Engineer: The target is a DUF2283 domain-containing protein from Mycobacteriaceae.

Target sequence: MTRARIEVDHSARAAYIDLGTESRGVASTVEVSPTINVDLDEFGMAVGVELLSLSLRSLPLADLWAKCHFRDEHAALIEENLPAILELLAGGQVSSATQGETSSVGGFQLA

Starting nanobody, numbered sequentially along the chain: EVQLVESGGGLVQAGGSLRLSCVASGIISEDSLLAWYRQPPGNERDWVATIDGDEIDYADSVKGRFTVSRDNAKNTLYLQMNSLEPEDTATYYCWDDEYQIWGQGTLVTVSS

Modelled complex:
Amino acid sequence: MTRARIEVDHSARAAYIDLGTESRGVASTVEVSPTINVDLDEFGMAVGVELLSLSLRSLPLADLWAKCHFRDEHAALIEENLPAILELLAGGQVSSATQGETSSVGGFQLA
Amino acid sequence: EVQLVESGGGLVQAGGSLRLSCVASGIISEDSLLAWYRQPPGNERDWVATIDGDEIDYADSVKGRFTVSRDNAKNTLYLQMNSLEPEDTATYYCWDDEYQIWGQGTLVTVSS
């Protein structure tokens, strides 16, 4: 079962949306903006989205869809989860864990 | 709607200095990633410098000559350019990651 997920590393100020394609590796990468890249497989289909900054208030969905080939189900998952993704990037930690460490890695599976 | 407006470009002799400004027309978070890029005539847009919270990074070609700073009270990003060379001739753009937007650019021409 392929499960899409997002992981964020607040100390590295970066995040990755893994589309759960049982990747055969990244064959190429497309720059959508200075802080957003899309990794493509050998067939030119998106397998991941790299976010090189956590300050985004929106994803440029029109540019993503225009510049890169996403499967319909993956595009839908990103759109459906966009509010949660943006909250995660802003540090909307639902952490109930004891704080006191500086690790800032978080994430969730897209429904 | 947030817009970025660069200014301060112009013609300057080699060895000279200029300070560029990028003013945001709306509220930008104090810790938003802001950057300077430049596009030399007939070439692709190149990264120049980034300010991201406390971290400031520069392209190797400008280290020691250019300084980026921001004034959050004025919603303004600055680029101080010293010891300018003809190879610095370009249209300079600022970029805001929060809104994923570019400014319109300001032209810098460095003559020998």

Analyst: All structures and binding effects here are computed, not measured.

Engineer: What does p.Glu98Leu do in the nanobody's CDR3?

Analyst: This candidate is predicted to bind more weakly. Leucine keeps the backbone hydrogen bond to the target's Arg57 and packs against its Ser55, Leu56 and Arg57, but cannot form glutamate's salt bridge with that arginine. The binder's Asp97 also loses its hydrogen bond to Ser55. The extra packing apparently fails to repay these losses, so the starting design remains the parent sequence.

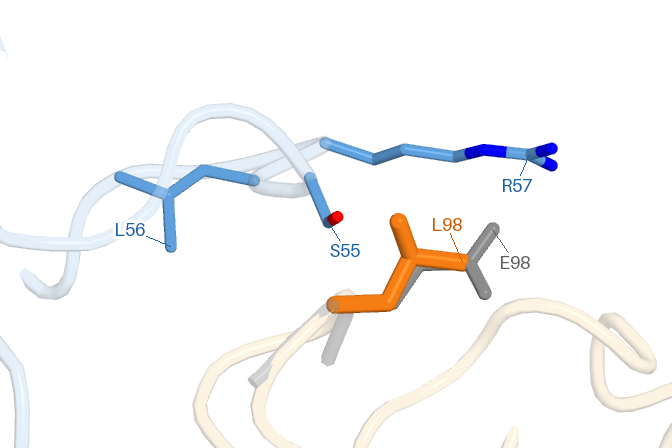
The p.Glu98Leu replacement beside target Ser55, Leu56 and Arg57, with the old side chain gray, the new one orange and target residues blue. The close-ups each come from a single predicted structure, whose polar contacts are dashed; the description keeps to bonds found in a majority of the models.

Engineer: And p.Asp97Glu, next door?

Analyst: Predicted binding is essentially unchanged, and the replacement is not kept. Aspartate hydrogen-bonds to the target's Thr35, Ser53 and Ser55 and packs against Thr35 and Leu56. The longer glutamate engages only Ser53, and the binder's Asp52 loses its salt bridge to target Arg13. The contacts don't explain why this costs so little.

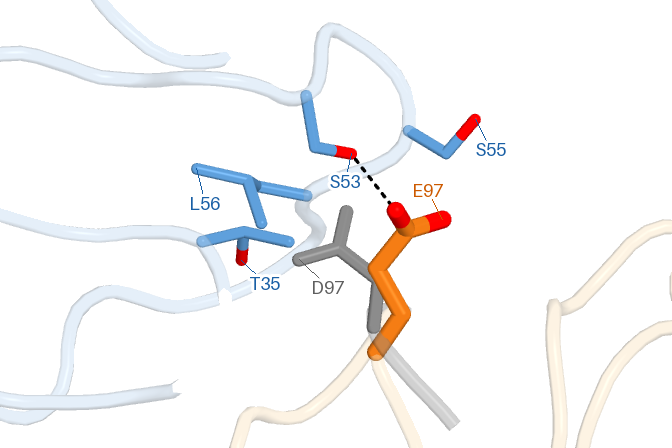
The p.Asp97Glu replacement with target Thr35, Ser53, Ser55 and Leu56.

Engineer: What about p.Ser29Leu in CDR1 with p.Glu98Thr, p.Tyr99Glu and p.Gln100Ile in CDR3?

Analyst: That is expected to be a much weaker binder, and is dropped. In the parent sequence, Ser29 has no stable contact, Glu98 and Tyr99 hold the target's Arg57, and Gln100 hydrogen-bonds to its Ser33 and Thr35. Isoleucine's side chain cannot make such bonds, but the candidate has no reliable placement, and no single replacement can be blamed.

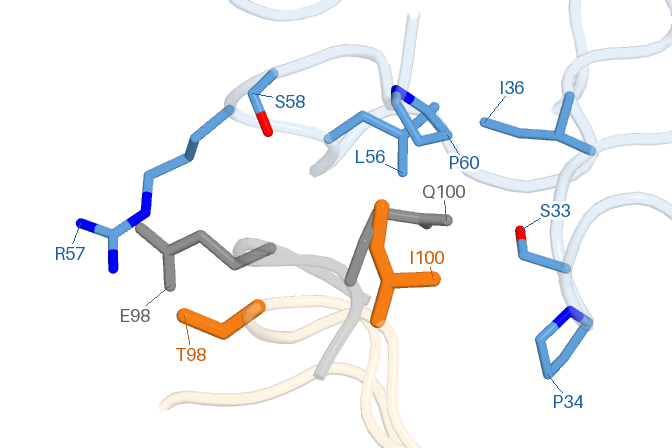
The p.Gln100Ile and p.Glu98Thr replacements near target Ser33, Pro34, Ile36, Leu56, Arg57, Ser58 and Pro60.

Engineer: Suppose p.Asp97Glu is paired with p.Asp52Arg in CDR2?

Analyst: The pair is predicted to impair binding, so the parent sequence stays. Asp52's salt bridge and backbone hydrogen bond with target Arg13 give way to a positive charge beside a positive charge. Glu97 again engages only the target's Ser53. Since p.Asp97Glu alone is about neutral, repulsion from the new arginine is the likely cause.

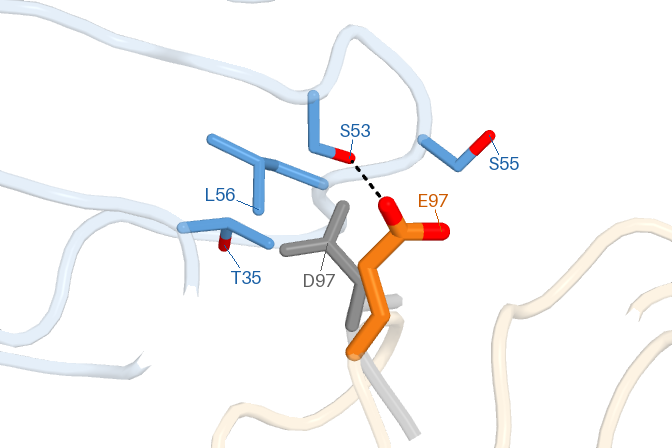
The p.Asp97Glu replacement among target Thr35, Ser53, Ser55 and Leu56.

Engineer: How do p.Ser29Tyr, p.Asp52Thr, p.Gly53Arg and p.Asp97Ser fare together?

Analyst: They are predicted to bind more weakly and are set aside. The binder's Tyr29 now packs and hydrogen-bonds with target Arg57, while Tyr99 loses its hydrogen bond there. Neither Thr52 nor Arg53 holds a contact, though the binder's Asp54 takes over the salt bridge to Arg13. Ser97 keeps only the bond to target Thr35. The gains seem not to cover the losses, but individual effects are inseparable.

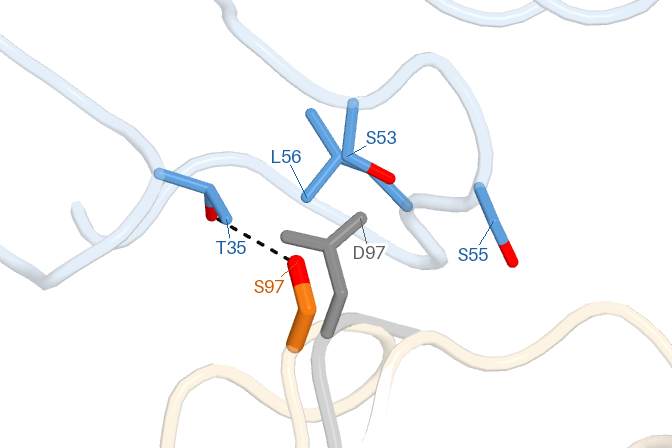
The p.Asp97Ser replacement with target Thr35, Ser53, Ser55 and Leu56.

Engineer: And p.Ser32Gln in CDR1 with p.Asp97Tyr, p.Glu98Asn and p.Gln100Thr?

Analyst: This candidate is predicted to bind far more weakly and is discarded. The original Ser32 only grazes target Ser55, but the CDR3 residues supply much of the polar network around the target's Thr35 and Arg57. Changing them together may dismantle it, although the modelled arrangement is too uncertain to show new contacts.

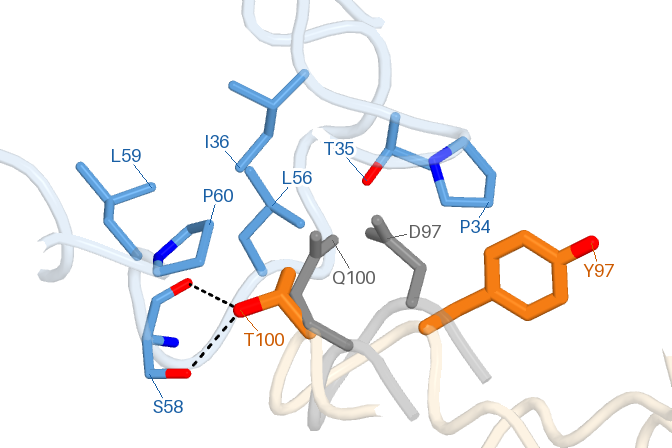
The p.Gln100Thr and p.Asp97Tyr replacements near target Pro34, Thr35, Ile36, Leu56, Ser58, Leu59 and Pro60.

Engineer: What happens with p.Asp52Tyr?

Analyst: It is predicted to bind more tightly and becomes the parent sequence. Tyrosine gives up the salt bridge to target Arg13 but keeps the backbone hydrogen bond, packs against Arg13, Ser53 and Ser55, and hydrogen-bonds to the backbone of Leu54. The binder's Asp97 gains a bond to the target's Leu56 backbone. The ring's broader reach plausibly outweighs what is lost, including Glu98's salt bridge and Tyr99's contacts with target Arg57.

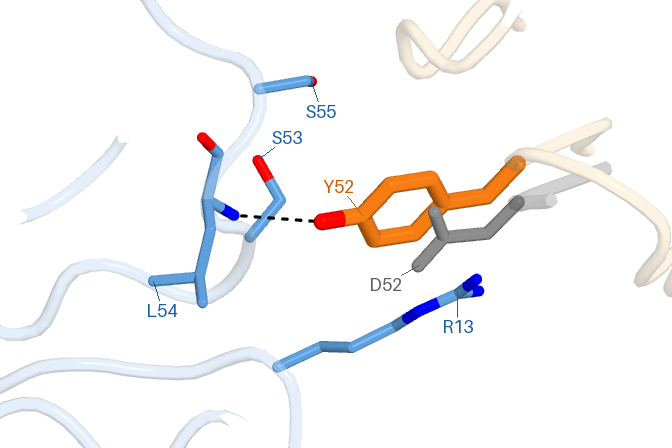
The p.Asp52Tyr replacement with target Arg13, Ser53, Leu54 and Ser55.

Engineer: On that background, what does p.Asp97Asn do?

Analyst: It is predicted to impair binding severely, and is not kept. The neutral amide still bonds to the target's Thr35 and Ser53, but loses Leu56 and now bonds to Ser55 through that residue's backbone. The binder's Leu33 loses its backbone bond to Ser55, while Glu98 and Tyr99 regain contacts with target Arg57. These mixed changes don't readily explain so large a drop.

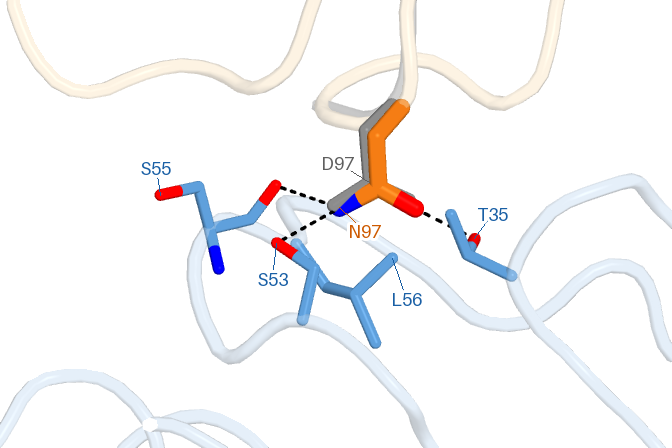
The p.Asp97Asn replacement beside target Thr35, Ser53, Ser55 and Leu56.

Engineer: What about p.Asp31Gln in CDR1 with p.Tyr52Val?

Analyst: Expect a weaker binder, so the Tyr52 parent sequence stays. Binder position 31 just brushes target Ser55 either way. Valine packs only against the target's Arg13, lacking tyrosine's hydrogen bonds and reach, and Asp97 loses its bond to the Leu56 backbone. Losing the ring probably matters most here, though it is not isolated.

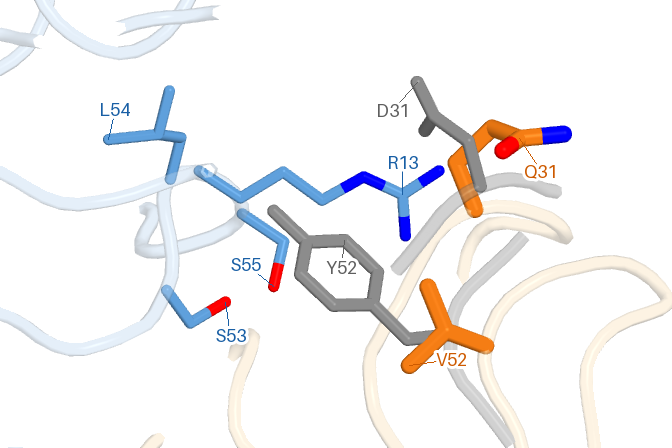
The p.Tyr52Val and p.Asp31Gln replacements with target Arg13, Ser53, Leu54 and Ser55.

Engineer: How about p.Leu34Met in CDR1 with p.Asp97Asn, p.Glu98Ala and p.Tyr99Trp?

Analyst: The combination is predicted to improve binding and becomes the parent sequence. Met34, like the leucine, makes no stable contact. Asn97 bonds to the target's Thr35 and Ser53, and Ala98 pairs backbone to backbone with Ser58 as well as Arg57. Trp99 packs against Arg57, where tyrosine only grazed Ser58; a broad aromatic ring generally suits arginine's flat, charged end. The binder's Trp95 gains packing on Thr35, while its Leu33 and Tyr52 lose contacts. No one replacement earns the credit, but Asn97's effect evidently depends on its company.

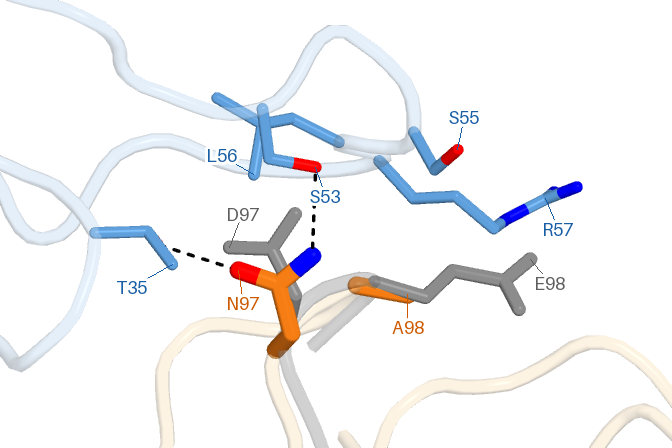
The p.Asp97Asn and p.Glu98Ala replacements with target Thr35, Ser53, Ser55, Leu56 and Arg57.

Engineer: And p.Tyr52Glu with p.Ala98Glu?

Analyst: This is expected to be a stronger binder, and both carry into the new parent sequence. By now Tyr52 only skims the target's Arg13 and Ser55, so little seems lost when Glu52 makes no lasting contact. Glu98 keeps alanine's backbone bonds and packing and adds a salt bridge to target Arg57. That charge pairing is the likeliest source of the gain, though the replacements come together.

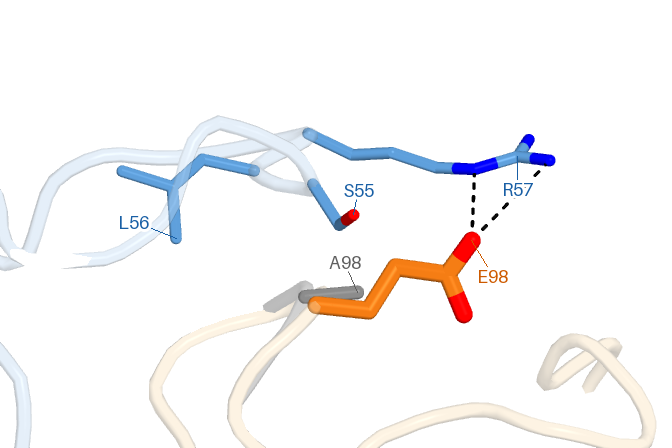
The p.Ala98Glu replacement beside target Ser55, Leu56 and Arg57.

Engineer: What do p.Ser29Arg and p.Leu33Gly in CDR1 do with p.Asn97Phe and p.Glu98Leu?

Analyst: They are predicted to impair binding greatly and are dropped. The original CDR1 residues hardly touch the target, whereas Asn97 bonds to its Thr35 and Ser53, and Glu98 pairs with its Arg57. Hydrophobic side chains cannot supply that chemistry, a plausible cause, but no dependable pose emerges.

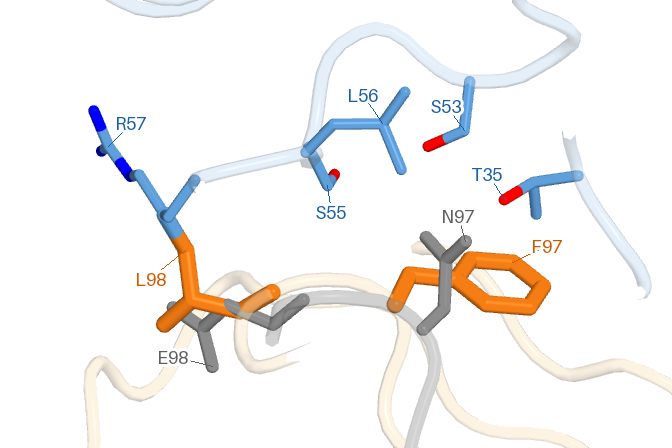
The p.Asn97Phe and p.Glu98Leu replacements near target Thr35, Ser53, Ser55, Leu56 and Arg57.

Engineer: What about p.Trp95Ser and p.Gln100His, both in CDR3?

Analyst: Much weaker binding is predicted, leaving the parent sequence in place. Trp95 covers the target's Pro34 and Thr35, while Gln100 bonds to Ser33 and Thr35 and packs against Ile36, Leu56 and Pro60. Serine is probably too small, and histidine may not match the amide's geometry. Without a trustworthy pose, either could be responsible.

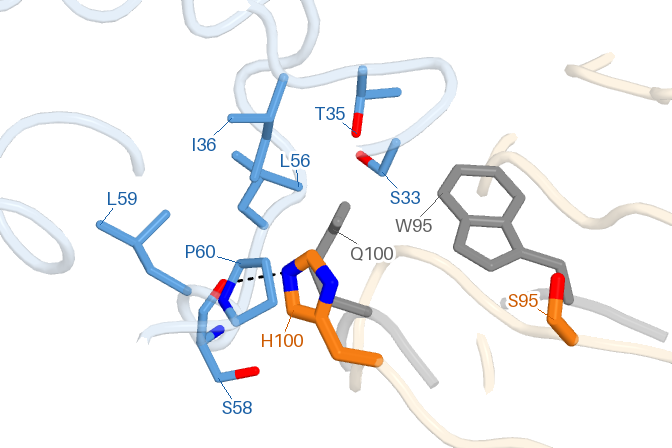
The p.Gln100His and p.Trp95Ser replacements near target Ser33, Thr35, Ile36, Leu56, Ser58, Leu59 and Pro60.

Engineer: And p.Asn97Leu with p.Glu98Gln?

Analyst: The candidate is expected to be a far weaker binder and is not retained. Leucine cannot make asparagine's bonds to target Thr35 and Ser53, and glutamine lacks the charge for Arg57. Its placement is uncertain, but since uncharged Ala98 appears in an earlier improvement, the leucine is the more suspect.

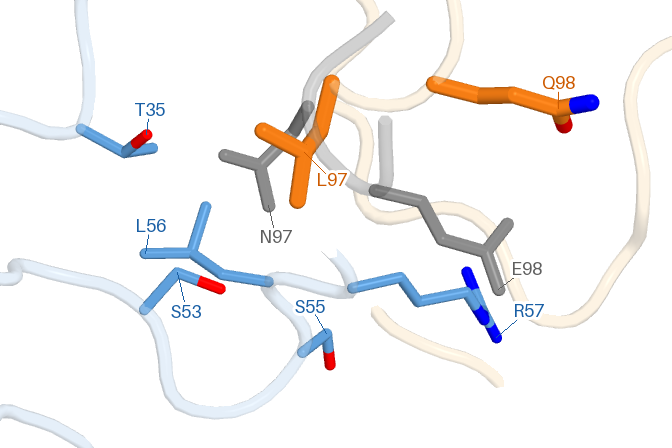
The p.Asn97Leu and p.Glu98Gln replacements near target Thr35, Ser53, Ser55, Leu56 and Arg57.

Engineer: How does the set p.Ser29Gly, p.Trp95Val, p.Glu98Arg and p.Gln100Arg fare?

Analyst: It is predicted to bind much more weakly, with no reliable docking, and is dropped. Ser29 only brushes target Arg57, but valine shrinks the side chain covering target Pro34, and arginines displace Glu98's negative charge and Gln100's amide. Repulsion from Arg57 may contribute, though the causes cannot be separated.

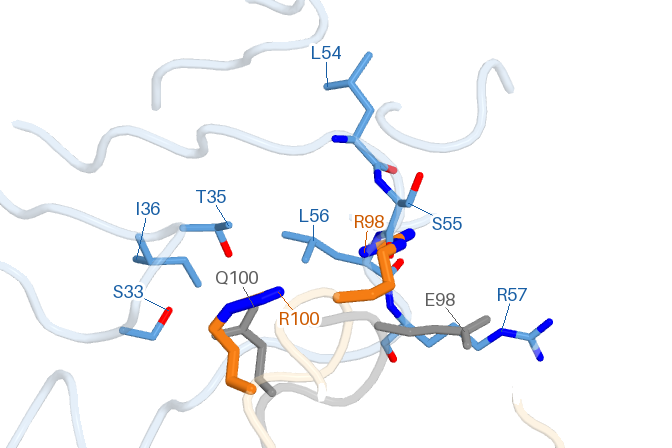
The p.Gln100Arg and p.Glu98Arg replacements, laid onto the earlier design's pose, with target Ser33, Thr35, Ile36, Leu54, Ser55, Leu56 and Arg57.

Engineer: What does p.Gln100Phe do alone?

Analyst: It is predicted to impair binding sharply, so glutamine stays. The ring packs against the target's Ile36, Leu56, Ser58, Leu59 and Pro60, but cannot hydrogen-bond to Ser33 or Thr35. The binder's Glu98 also loses its backbone bonds to Arg57 and Ser58, and Trp95 shifts from Thr35 to Ser33. This suggests that glutamine positions CDR3 in a way that wider packing cannot replace.

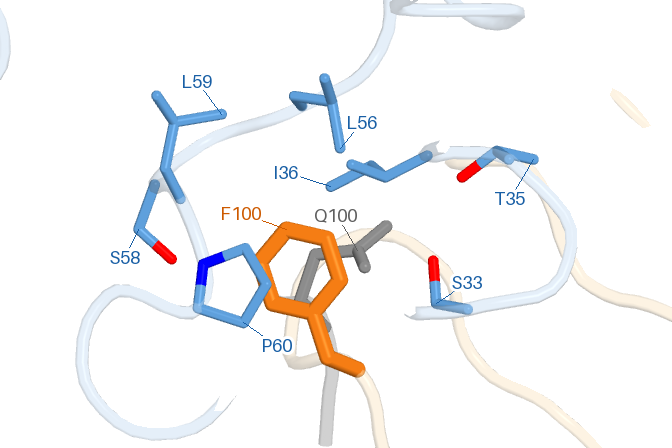
The p.Gln100Phe replacement with target Ser33, Thr35, Ile36, Leu56, Ser58, Leu59 and Pro60.

Engineer: And p.Trp95Phe with p.Asn97Leu?

Analyst: That pair is expected to make a much weaker binder and is not kept. Phenylalanine still packs against target Pro34 but no longer against Thr35. Leucine loses asparagine's hydrogen bonds and only grazes the target's Thr35 and Leu56. Both loosen the hold on Thr35, and a new salt bridge from binder Arg45 to target Glu31 apparently cannot compensate.

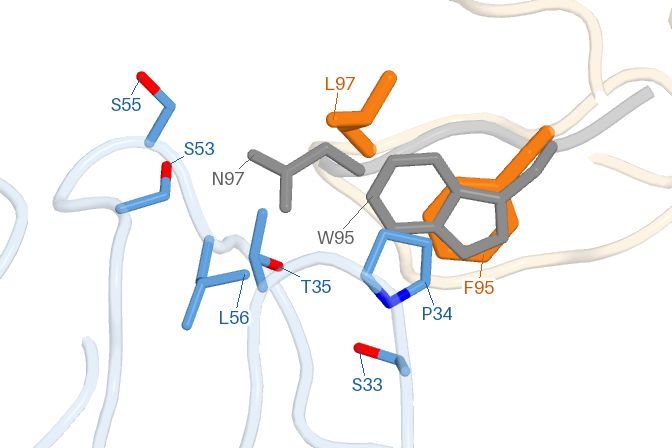
The p.Asn97Leu and p.Trp95Phe replacements with target Ser33, Pro34, Thr35, Ser53, Ser55 and Leu56.

Engineer: Which design comes out best overall?

Analyst: The one carrying p.Leu34Met, p.Asp52Glu, p.Asp97Asn and p.Tyr99Trp relative to the start, with Glu98 restored. It is predicted to bind far more tightly than the starting nanobody, through a confidently modelled interface.

Final sequence: EVQLVESGGGLVQAGGSLRLSCVASGIISEDSLMAWYRQPPGNERDWVATIEGDEIDYADSVKGRFTVSRDNAKNTLYLQMNSLEPEDTATYYCWDNEWQIWGQGTLVTVSS

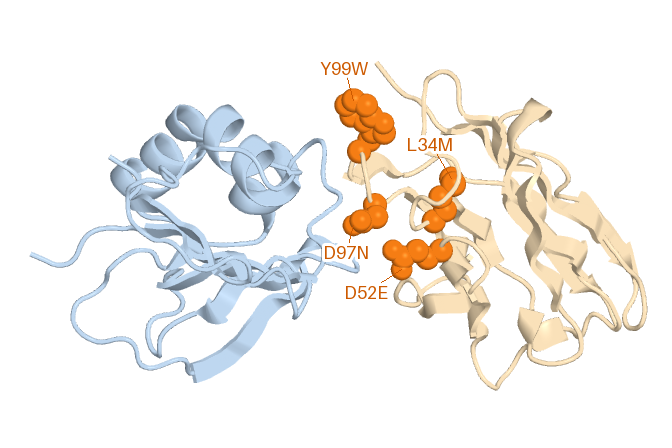
The whole final complex, with the target pale blue, the binder pale orange and side chains that differ from the start as orange spheres.

Engineer: So what does this target want from a binder?

Analyst: The predictions favor a CDR3 that grips the target's Ser33 to Ile36 and Ser53 to Pro60 stretches. Aromatic residues cover target Pro34: the binder's Trp95, along with framework Tyr37 and Trp102, which are never varied. Position 97 suits a polar side chain bonding to Thr35 or Ser53, with the choice of aspartate or asparagine depending on its neighbors. Glu98 and Trp99 meet target Arg57 with backbone pairing, opposite charge and aromatic packing. Gln100 combines hydrogen bonds to Ser33 and Thr35 with hydrophobic packing. Tyrosine at 52 helps on the starting background but is dispensable later.

The predictions disfavor replacing Gln100 and placing arginine opposite target Arg13. Every candidate that shrinks Trp95, or puts a bulky hydrophobic residue at 97, also fares much worse, though always alongside other changes.